# Side-chain swaps in a minibinder against a Massilia DUF6973 protein

The binder covers a largely helical surface of a DUF6973 domain-containing protein from Massilia, where hydrophobic side chains lie among charged ones. All structures and binding effects described here are computed, not measured.

Target sequence: MTTTYAELFQKLTASEKIHLALFPEQAAVIKRSAQRALLESELRFPGSRRNTPGDAFRHCFWSALLARDIGYASALRYTNAHEAFPDNPPDEKAMDLHNNAVGLSIGRYGGPNQILILRCVDALRTGRLKIIER

Starting binder, 91 residues: VSFFDDSDEDDEEIQRLRRRFERRRGDDGGTAEIIREFARENNIEVTDDDVRFLVSLSPDTVANALSLLRAFWSRDPRAFFRAIGALVLVI

Here is the predicted structure of the unmutated complex.
Amino acid sequence: MTTTYAELFQKLTASEKIHLALFPEQAAVIKRSAQRALLESELRFPGSRRNTPGDAFRHCFWSALLARDIGYASALRYTNAHEAFPDNPPDEKAMDLHNNAVGLSIGRYGGPNQILILRCVDALRTGRLKIIER
Amino acid sequence: VSFFDDSDEDDEEIQRLRRRFERRRGDDGGTAEIIREFARENNIEVTDDDVRFLVSLSPDTVANALSLLRAFWSRDPRAFFRAIGALVLVI
């Protein structure tokens, strides 16, 4: 528990920083939604790592929460910004953008957290989310 | 009052930036170049998508956003969170 906000800020992509400067009122919601998506992913997929089903669910659900809570346009812009970091392997970036898009479509029409979770789980179970083998 | 001189220069620089954007209103290419120049001078990384979005905004909005970015790129996250009013929500 030694991570400071200085350390968190330095981990944001340049595009994320620009978004937060333009829409500062969204910062708390973006942070809380990321924390909630991580929590729900860990509960359902303990010990999950990058490029796993748990990670696909996390991207889907985070994007769904954002689309619901800050609107589709801002959510699309921010999730694109999140993936725009240096050295993001192109196939992993494409996977994450795909899973974000599924989540955005789920969340854009609203609904309580439990419904969004169930729809992201269903997307995972029915093969709508992309997962790269190893 | 020497301790406040840097703050006054920053405000004047931002007002000059706002005036440059206003003179270029409707000139997307010229506005984009001003944004890229500011980013280079302040060691701020921007993508082509970022620049296109910033060009679509009003001069006041862009100048305010660039002012916040300059402050935060200096690695002073308390200034960032204080400026966006998120300090209460993140503690």
């Amino acid at each position: 528990m030694t991570t400071t906000y200085a350390e968190l800020f330095q981990k944001l992509t340049a595009s994320e920083k620009i978004h937060l400067a333009l829409f500062p009122e969204q910062a708390a919601v973006i942070k809380r939604s990321a924390q909630r998506a991580l929590l729900e992913s860990e509960l359902r997929f303990p010990g999950s790592r990058r490029n796993t089903p748990g990670d696909a669910f996390r991207h889907c659900f985070w994007s769904a929460l954002l689309a619901r809570d800050i609107g589709y346009a801002s959510a699309l812009r921010y999730t694109n910004a999140h993936e725009a970091f240096p050295d993001n392997p192109p196939d992993e970036k494409a996977m994450d953008l795909h899973n974000n898009a599924v989540g955005l479509s789920i969340g854009r029409y609203g609904g309580p957290n439990q419904i969004l979770i169930l729809r992201c789980v269903d997307a995972l179970r029915t093969g709508r989310l992309k997962i790269i083998e190893r | 009052v020497s301790f406040f001189d840097d703050s006054d220069e920053d405000d004047e620089e931002i007002q000059r930036l706002r005036r440059r954007f206003e003179r270029r209103r409707g000139d997307d290419g010229g506005t984009a170049e001003i944004i890229r120049e500011f980013a280079r001078e302040n060691n701020i990384e921007v993508t082509d998508d970022d620049v296109r979005f910033l060009v679509s905004l009003s001069p006041d909005t862009v100048a305010n956003a660039l002012s916040l970015l300059r402050a935060f790129w200096s690695r002073d996250p308390r200034a960032f969170f204080r400026a966006i009013g998120a300090l209460v929500l993140v503690i």

At the outset, binder helix 3 lies against target Ile18, Leu22, Phe23 and Arg77. Helix 4 crosses the target around Ala14, Lys17 and Ala21, and helix 5 reaches target Tyr5, Ala6 and Phe9. Each mutant is built on and compared with the current lead, initially the starting binder. All swaps are in the binder.

## Glu45→Pro/Ile91→Val

This pair of loop swaps is predicted to weaken binding. Pro45 rests on target Ala14, which Glu45 only grazed, while the shorter Val91 gives up a faint contact with target Tyr5. Binder Asp50 also loses its salt bridge to target Arg77, and binder Leu54 and Ala65 lose hydrophobic contacts. Neither swap can be blamed individually.

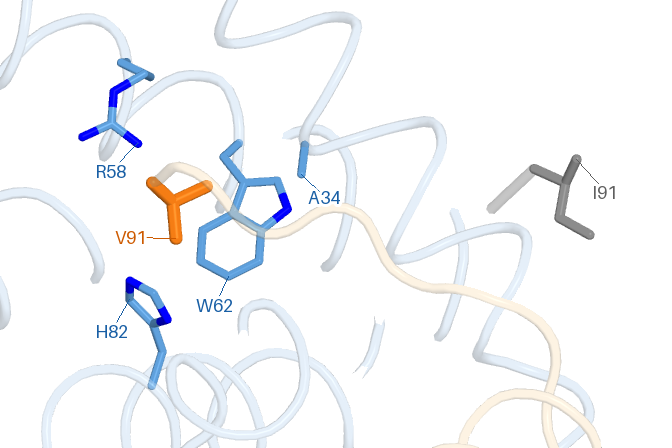
Ile91→Val with the old binder laid onto the new pose, showing the old side chain in gray, the new in orange, and target Ala34, Arg58, Trp62 and His82 in blue. Throughout, dashed lines are the polar contacts of just the one model drawn; only those that persist from model to model count as bonds in the text.

## Trp73→Phe/Ile91→Val

Predicted affinity decreases sharply for this mutant. Trp73, in helix 4, lies against target Ala14 and Lys17 in the current lead. With both side chains made smaller, the binder cannot be placed reliably, so the new contacts cannot be interpreted.

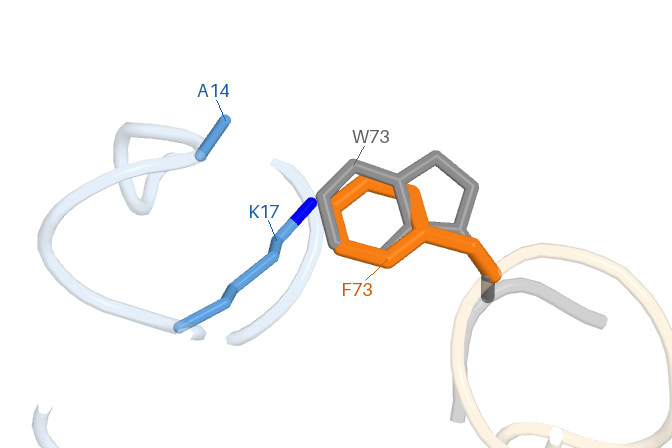
Trp73→Phe with target Ala14 and Lys17.

## Phe81→Leu

With Phe81→Leu in helix 5, the modelled interaction gets stronger. Phe81 touched target Tyr5, whereas leucine has no lasting partner. The binder repositions, bringing its Phe72 onto target Ala21, Phe80 onto Ala6 and Leu87 onto Phe9, although the salt bridge from binder Asp50 is among the contacts lost. Removing the ring may let neighbouring side chains settle better. This mutant becomes the current lead.

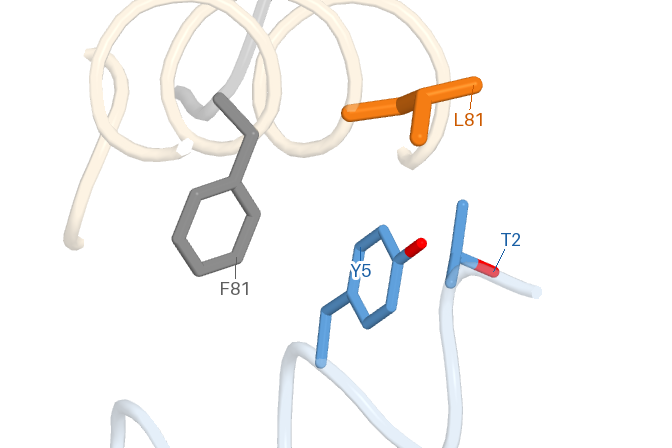
Phe81→Leu with target Thr2 and Tyr5, the old binder superposed on the new pose.

## Pro77→Tyr

This helix 5 swap is predicted to destabilize the complex severely. Tyrosine reaches target Ala6, where the proline of the current lead has no persistent contact. However, the binder moves, its Phe80 leaves Ala6, and its Ala65 and Phe72 leave target Ala21. The added ring seems to displace more useful packing than it supplies.

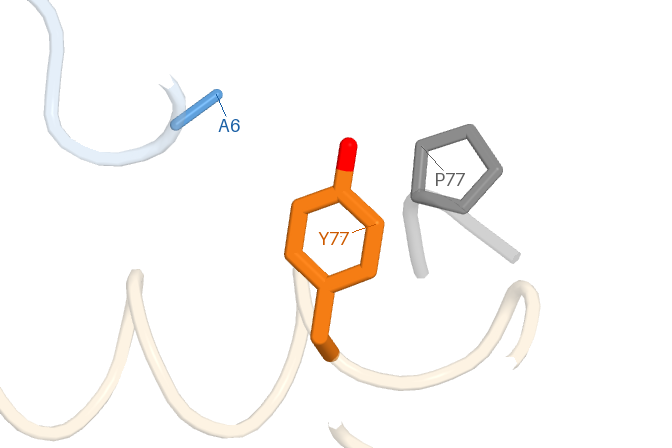
Pro77→Tyr with target Ala6, the old binder superposed on the new pose.

## Trp73→Phe

On its own, Trp73→Phe is predicted to diminish binding greatly. Phenylalanine still meets target Ala14 and Lys17, but binder Val46, Ala65 and Leu87 lose contacts elsewhere. The larger indole probably covers the alanine and the aliphatic stem of the lysine more fully, helping to seat the whole binder.

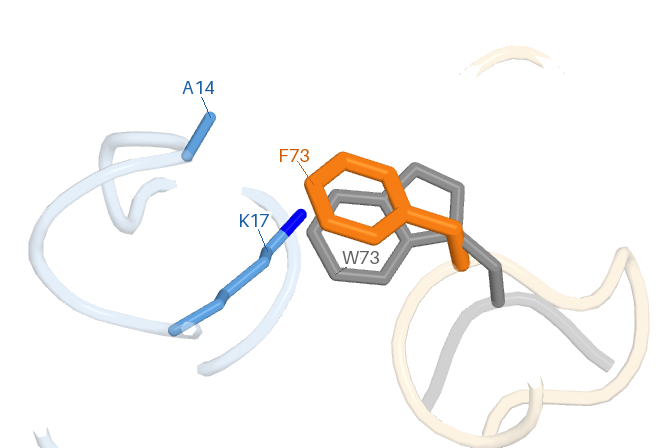
Trp73→Phe with target Ala14 and Lys17.

## Phe3→Leu/Pro77→Tyr

The modelled interaction gets much weaker with these swaps. Binder position 3, in a loop, stays out of the interface either way. Tyr77 again takes target Ala6 as binder Phe80 leaves it, and in the altered pose binder Ile84 and Leu87 come off target Phe9. Given its effect alone, the tyrosine is the likely cause.

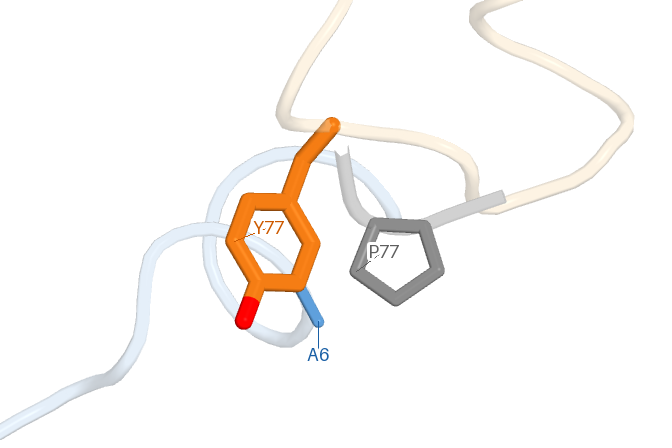
Pro77→Tyr with target Ala6, the old binder superposed on the new pose.

## Thr61→Arg/Leu81→Glu

Together these swaps are predicted to weaken binding substantially. In helix 4, Arg61 hydrogen-bonds to the backbone of target Leu22, a residue Thr61 only brushed, and Glu81 gains a contact with target Thr3. Binder Ile84 and Leu87, however, both lose target Phe9. That loss may outweigh the gains, but it cannot be assigned to either swap.

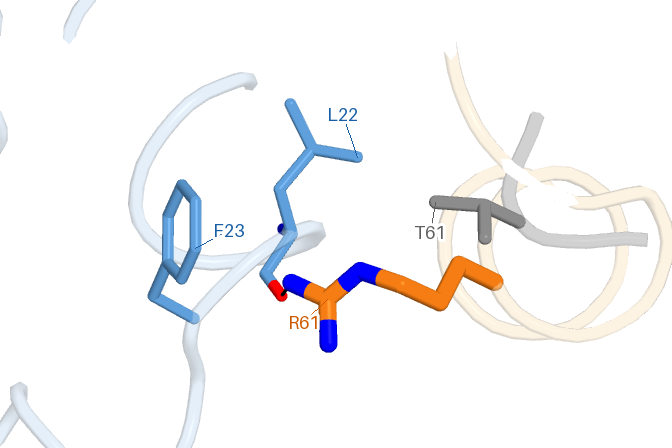
Thr61→Arg with target Leu22 and Phe23.

## Ala65→Ser/Phe80→Leu

A large decrease in predicted affinity follows this pair. In helix 4, Ser65 trades alanine's packing against target Ala21 and Leu22 for a hydrogen bond to the Ala21 backbone. In helix 5, Leu80 keeps target Phe9 but no longer reaches Ala6, and binder Leu87 slips off Phe9. Thinner hydrophobic coverage is a plausible explanation.

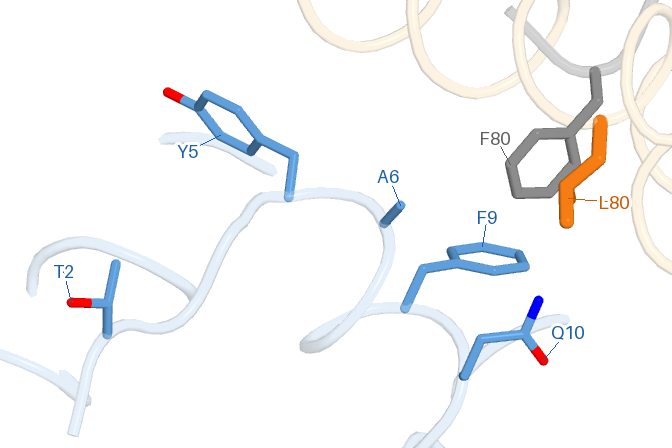
Phe80→Leu with target Thr2, Tyr5, Ala6, Phe9 and Gln10.

## Phe72→Leu

Phe72→Leu is predicted to diminish binding. From helix 4, the phenyl ring spans target Phe9, Lys17 and Ala21, whereas leucine retains only Phe9. Binder Ala65 also leaves target Ala21. A broad, flat side chain appears better suited to bridging these residues.

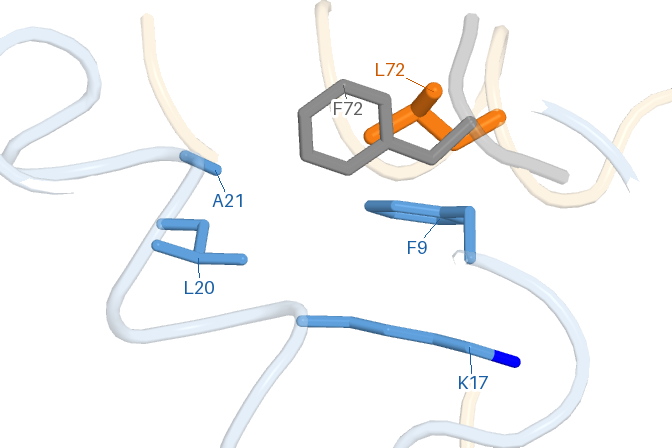
Phe72→Leu with target Phe9, Lys17, Leu20 and Ala21.

## Leu89→Asp/Ile91→Val

These C-terminal swaps are predicted to destabilize the complex considerably. Asp89, replacing a helix 5 leucine with no regular partner, only skims target Lys31 and forms no salt bridge. Val91 loses the isoleucine's contact with target Tyr5. The binder reorients, and its Phe72 leaves target Phe9 and Ala21. Ile91→Val recurs in unfavourable mutants but is never tested alone.

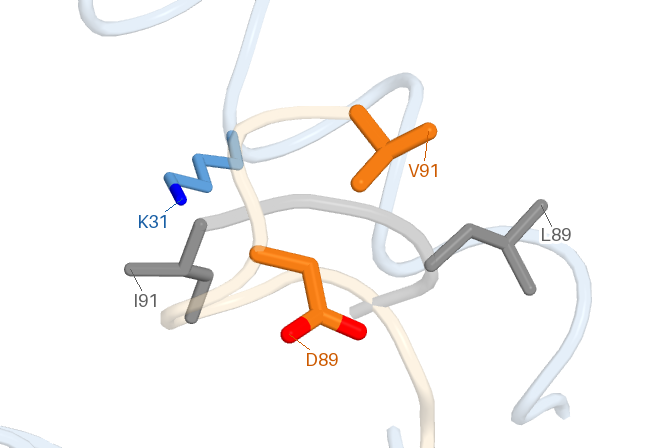
Leu89→Asp/Ile91→Val with target Lys31, the old binder superposed on the new pose.

## Ile84→Phe

Predicted affinity decreases steeply with this helix 5 swap. Isoleucine sits against target Tyr5 and Phe9, while phenylalanine keeps Phe9 and exchanges Tyr5 for Leu20. A compact, branched side chain may fit beside the target's aromatic rings better than another ring does, although the contacts alone do not explain so large an effect.

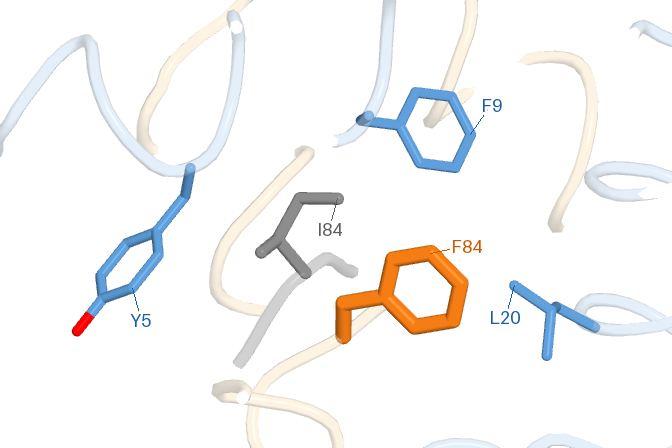
Ile84→Phe with target Tyr5, Phe9 and Leu20.

## Phe53→Ile/Leu81→Glu

This combination is predicted to boost binding. In helix 3, Ile53 keeps the phenylalanine's partners, target Leu22, Phe23 and Arg77, while Glu81, like the leucine before it, makes no lasting contact. Binder Asp49 and Asp50 now form salt bridges with target Arg77, and binder Trp73 gains target Ile18, though Asp50 loses its hydrogen bond to target Ser15. The smaller residue at 53 may let the aspartates approach the arginine, but its effect is not isolated. Both swaps enter the current lead.

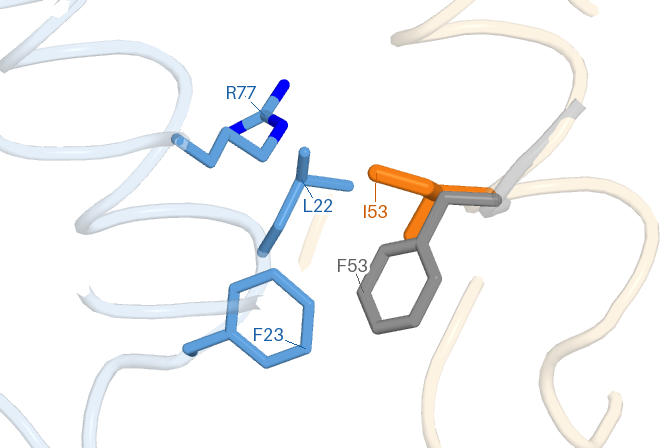
Phe53→Ile with target Leu22, Phe23 and Arg77, the old binder superposed on the new pose.

## Asp50→Tyr/Ile53→Leu

With these helix 3 swaps, the modelled interaction gets far weaker. No dependable binding arrangement emerges. Tyrosine removes the charge that paired with target Arg77 and adds bulk near target Ile18, while leucine changes the branching beside target Leu22 and Phe23. Either could contribute.

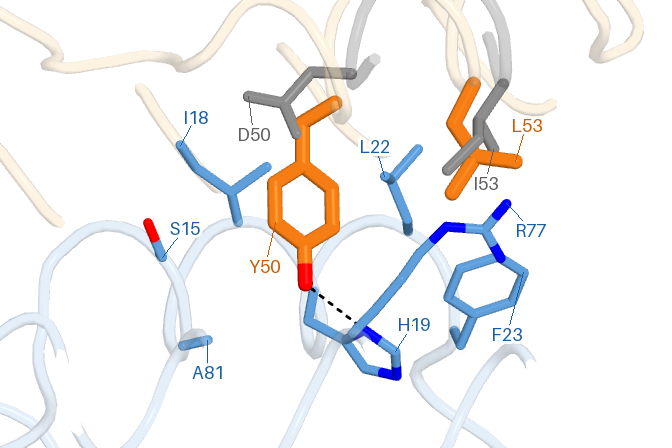
Asp50→Tyr/Ile53→Leu with target residues including Ile18, Leu22, Phe23 and Arg77.

## Leu57→Met/Thr61→Arg

This pair is predicted to strengthen binding. The longer, flexible Met57, in the loop before helix 4, settles against target Leu22, which leucine only grazed. Arg61 hydrogen-bonds to the backbone of the same target residue, where threonine made no stable contact, and binder Phe80 regains target Ala6. Engaging both the side chain and backbone of Leu22 may explain the gain, and both swaps are carried forward. Arg61 and Glu81, unfavourable when introduced together earlier, now coexist in the current lead, so their effect appears to depend on context.

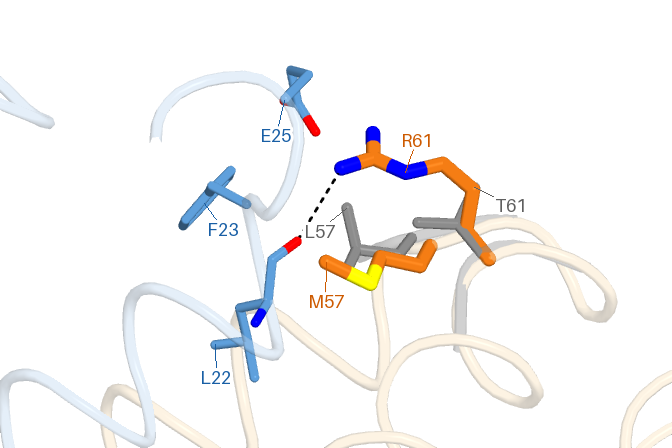
Leu57→Met/Thr61→Arg with target Leu22, Phe23 and Glu25.

## Val46→Leu/Phe80→Ile

Predicted affinity is essentially unchanged by these swaps. Leu46, in a loop, makes firmer contact with target Ile18 than valine did, while binder Ile44 loses that partner. Ile80 only skims target Phe9 and Gln10, whereas Phe80 covered both along with Ala6. Gains and losses may cancel, and the current lead is retained.

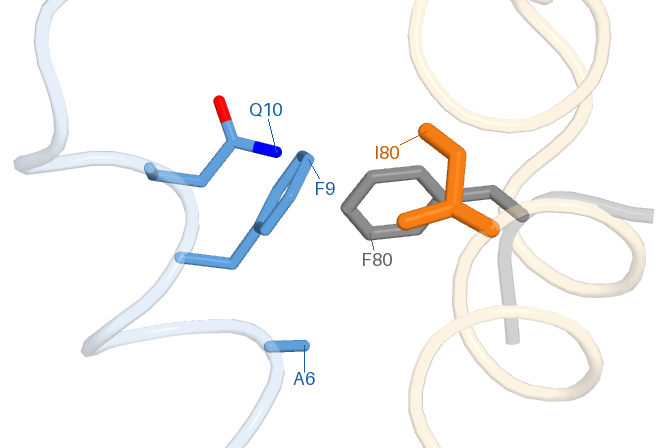
Phe80→Ile with target Ala6, Phe9 and Gln10.

## Ala65→Ser

Alone, Ala65→Ser leaves the modelled interaction about as strong as before and is not adopted. Serine keeps the contact with target Leu22 and adds a hydrogen bond to the backbone of target Ala21, perhaps just repaying the cost of removing water from its hydroxyl. This points to Phe80→Leu as the liability in the earlier pairing, although the background differs.

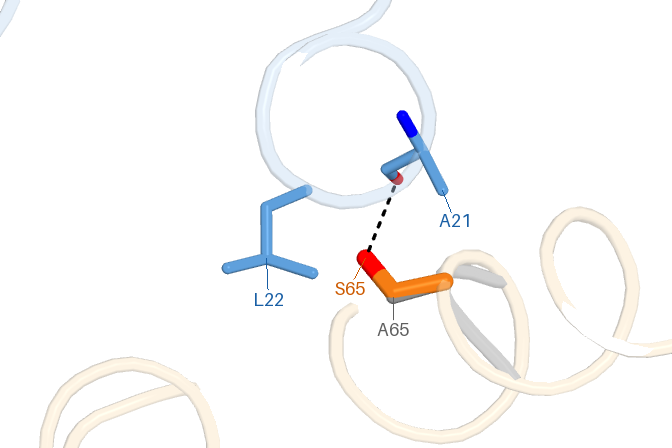
Ala65→Ser with target Ala21 and Leu22.

## Ile44→Met/Leu68→Met

Introducing these methionines is predicted to diminish binding markedly. Loop residue 44 loses target Ile18, and Met68, in helix 4, keeps target Ala21 but loses Pro24. New contacts from binder Phe72 and Leu87 do not compensate. Branched side chains may hold these sites better, though the swaps are not tested separately.

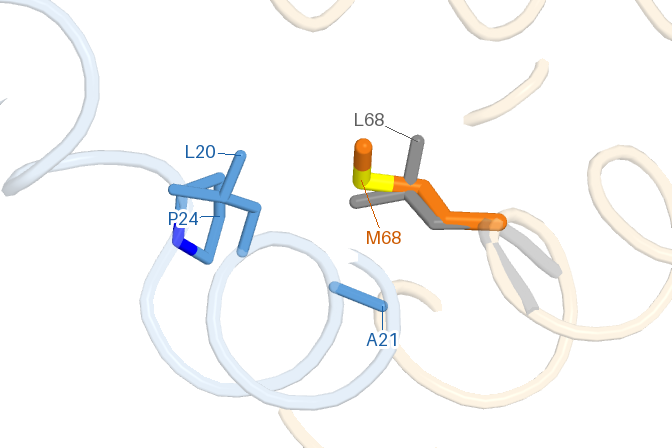
Leu68→Met with target Leu20, Ala21 and Pro24.

## The resulting design

The best design carries Phe53→Ile/Leu57→Met/Thr61→Arg/Phe81→Glu, with position 81 changed by way of leucine. Its interface is modelled with confidence, and it is predicted to bind far more strongly than the starting binder.

Final sequence: VSFFDDSDEDDEEIQRLRRRFERRRGDDGGTAEIIREFARENNIEVTDDDVRILVSMSPDRVANALSLLRAFWSRDPRAFERAIGALVLVI

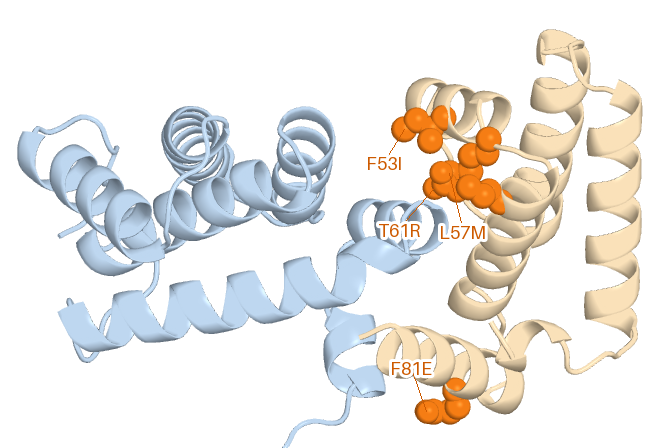
The whole final complex, with the target pale blue, the binder pale orange and side chains that differ from the start as orange spheres.

## What this target wants from a binder

The predictions favor broad hydrophobic coverage with polar anchors at one side. The clearest preferences, each supported by a single swap, are for binder Trp73 over target Ala14, Lys17 and Ile18, binder Phe72 across target Phe9 and Ala21, and binder Ile84 beside target Tyr5 and Phe9. Evidence for a ring at binder position 80 and for branched residues at 44, 68 and 91 is less direct.

Around target Leu22, the favored design combines binder Ile53 and Met57 with a backbone hydrogen bond from Arg61, and position 65 accepts either alanine or serine. Acidic residues at binder positions 49 and 50 complement target Arg77.

The predictions argue against shrinking the aromatics at binder positions 72 and 73, placing large rings at 77 or 84, and keeping phenylalanine at 81. An added contact is not enough in itself, since it can come at the expense of packing around target Phe9 and Ala21.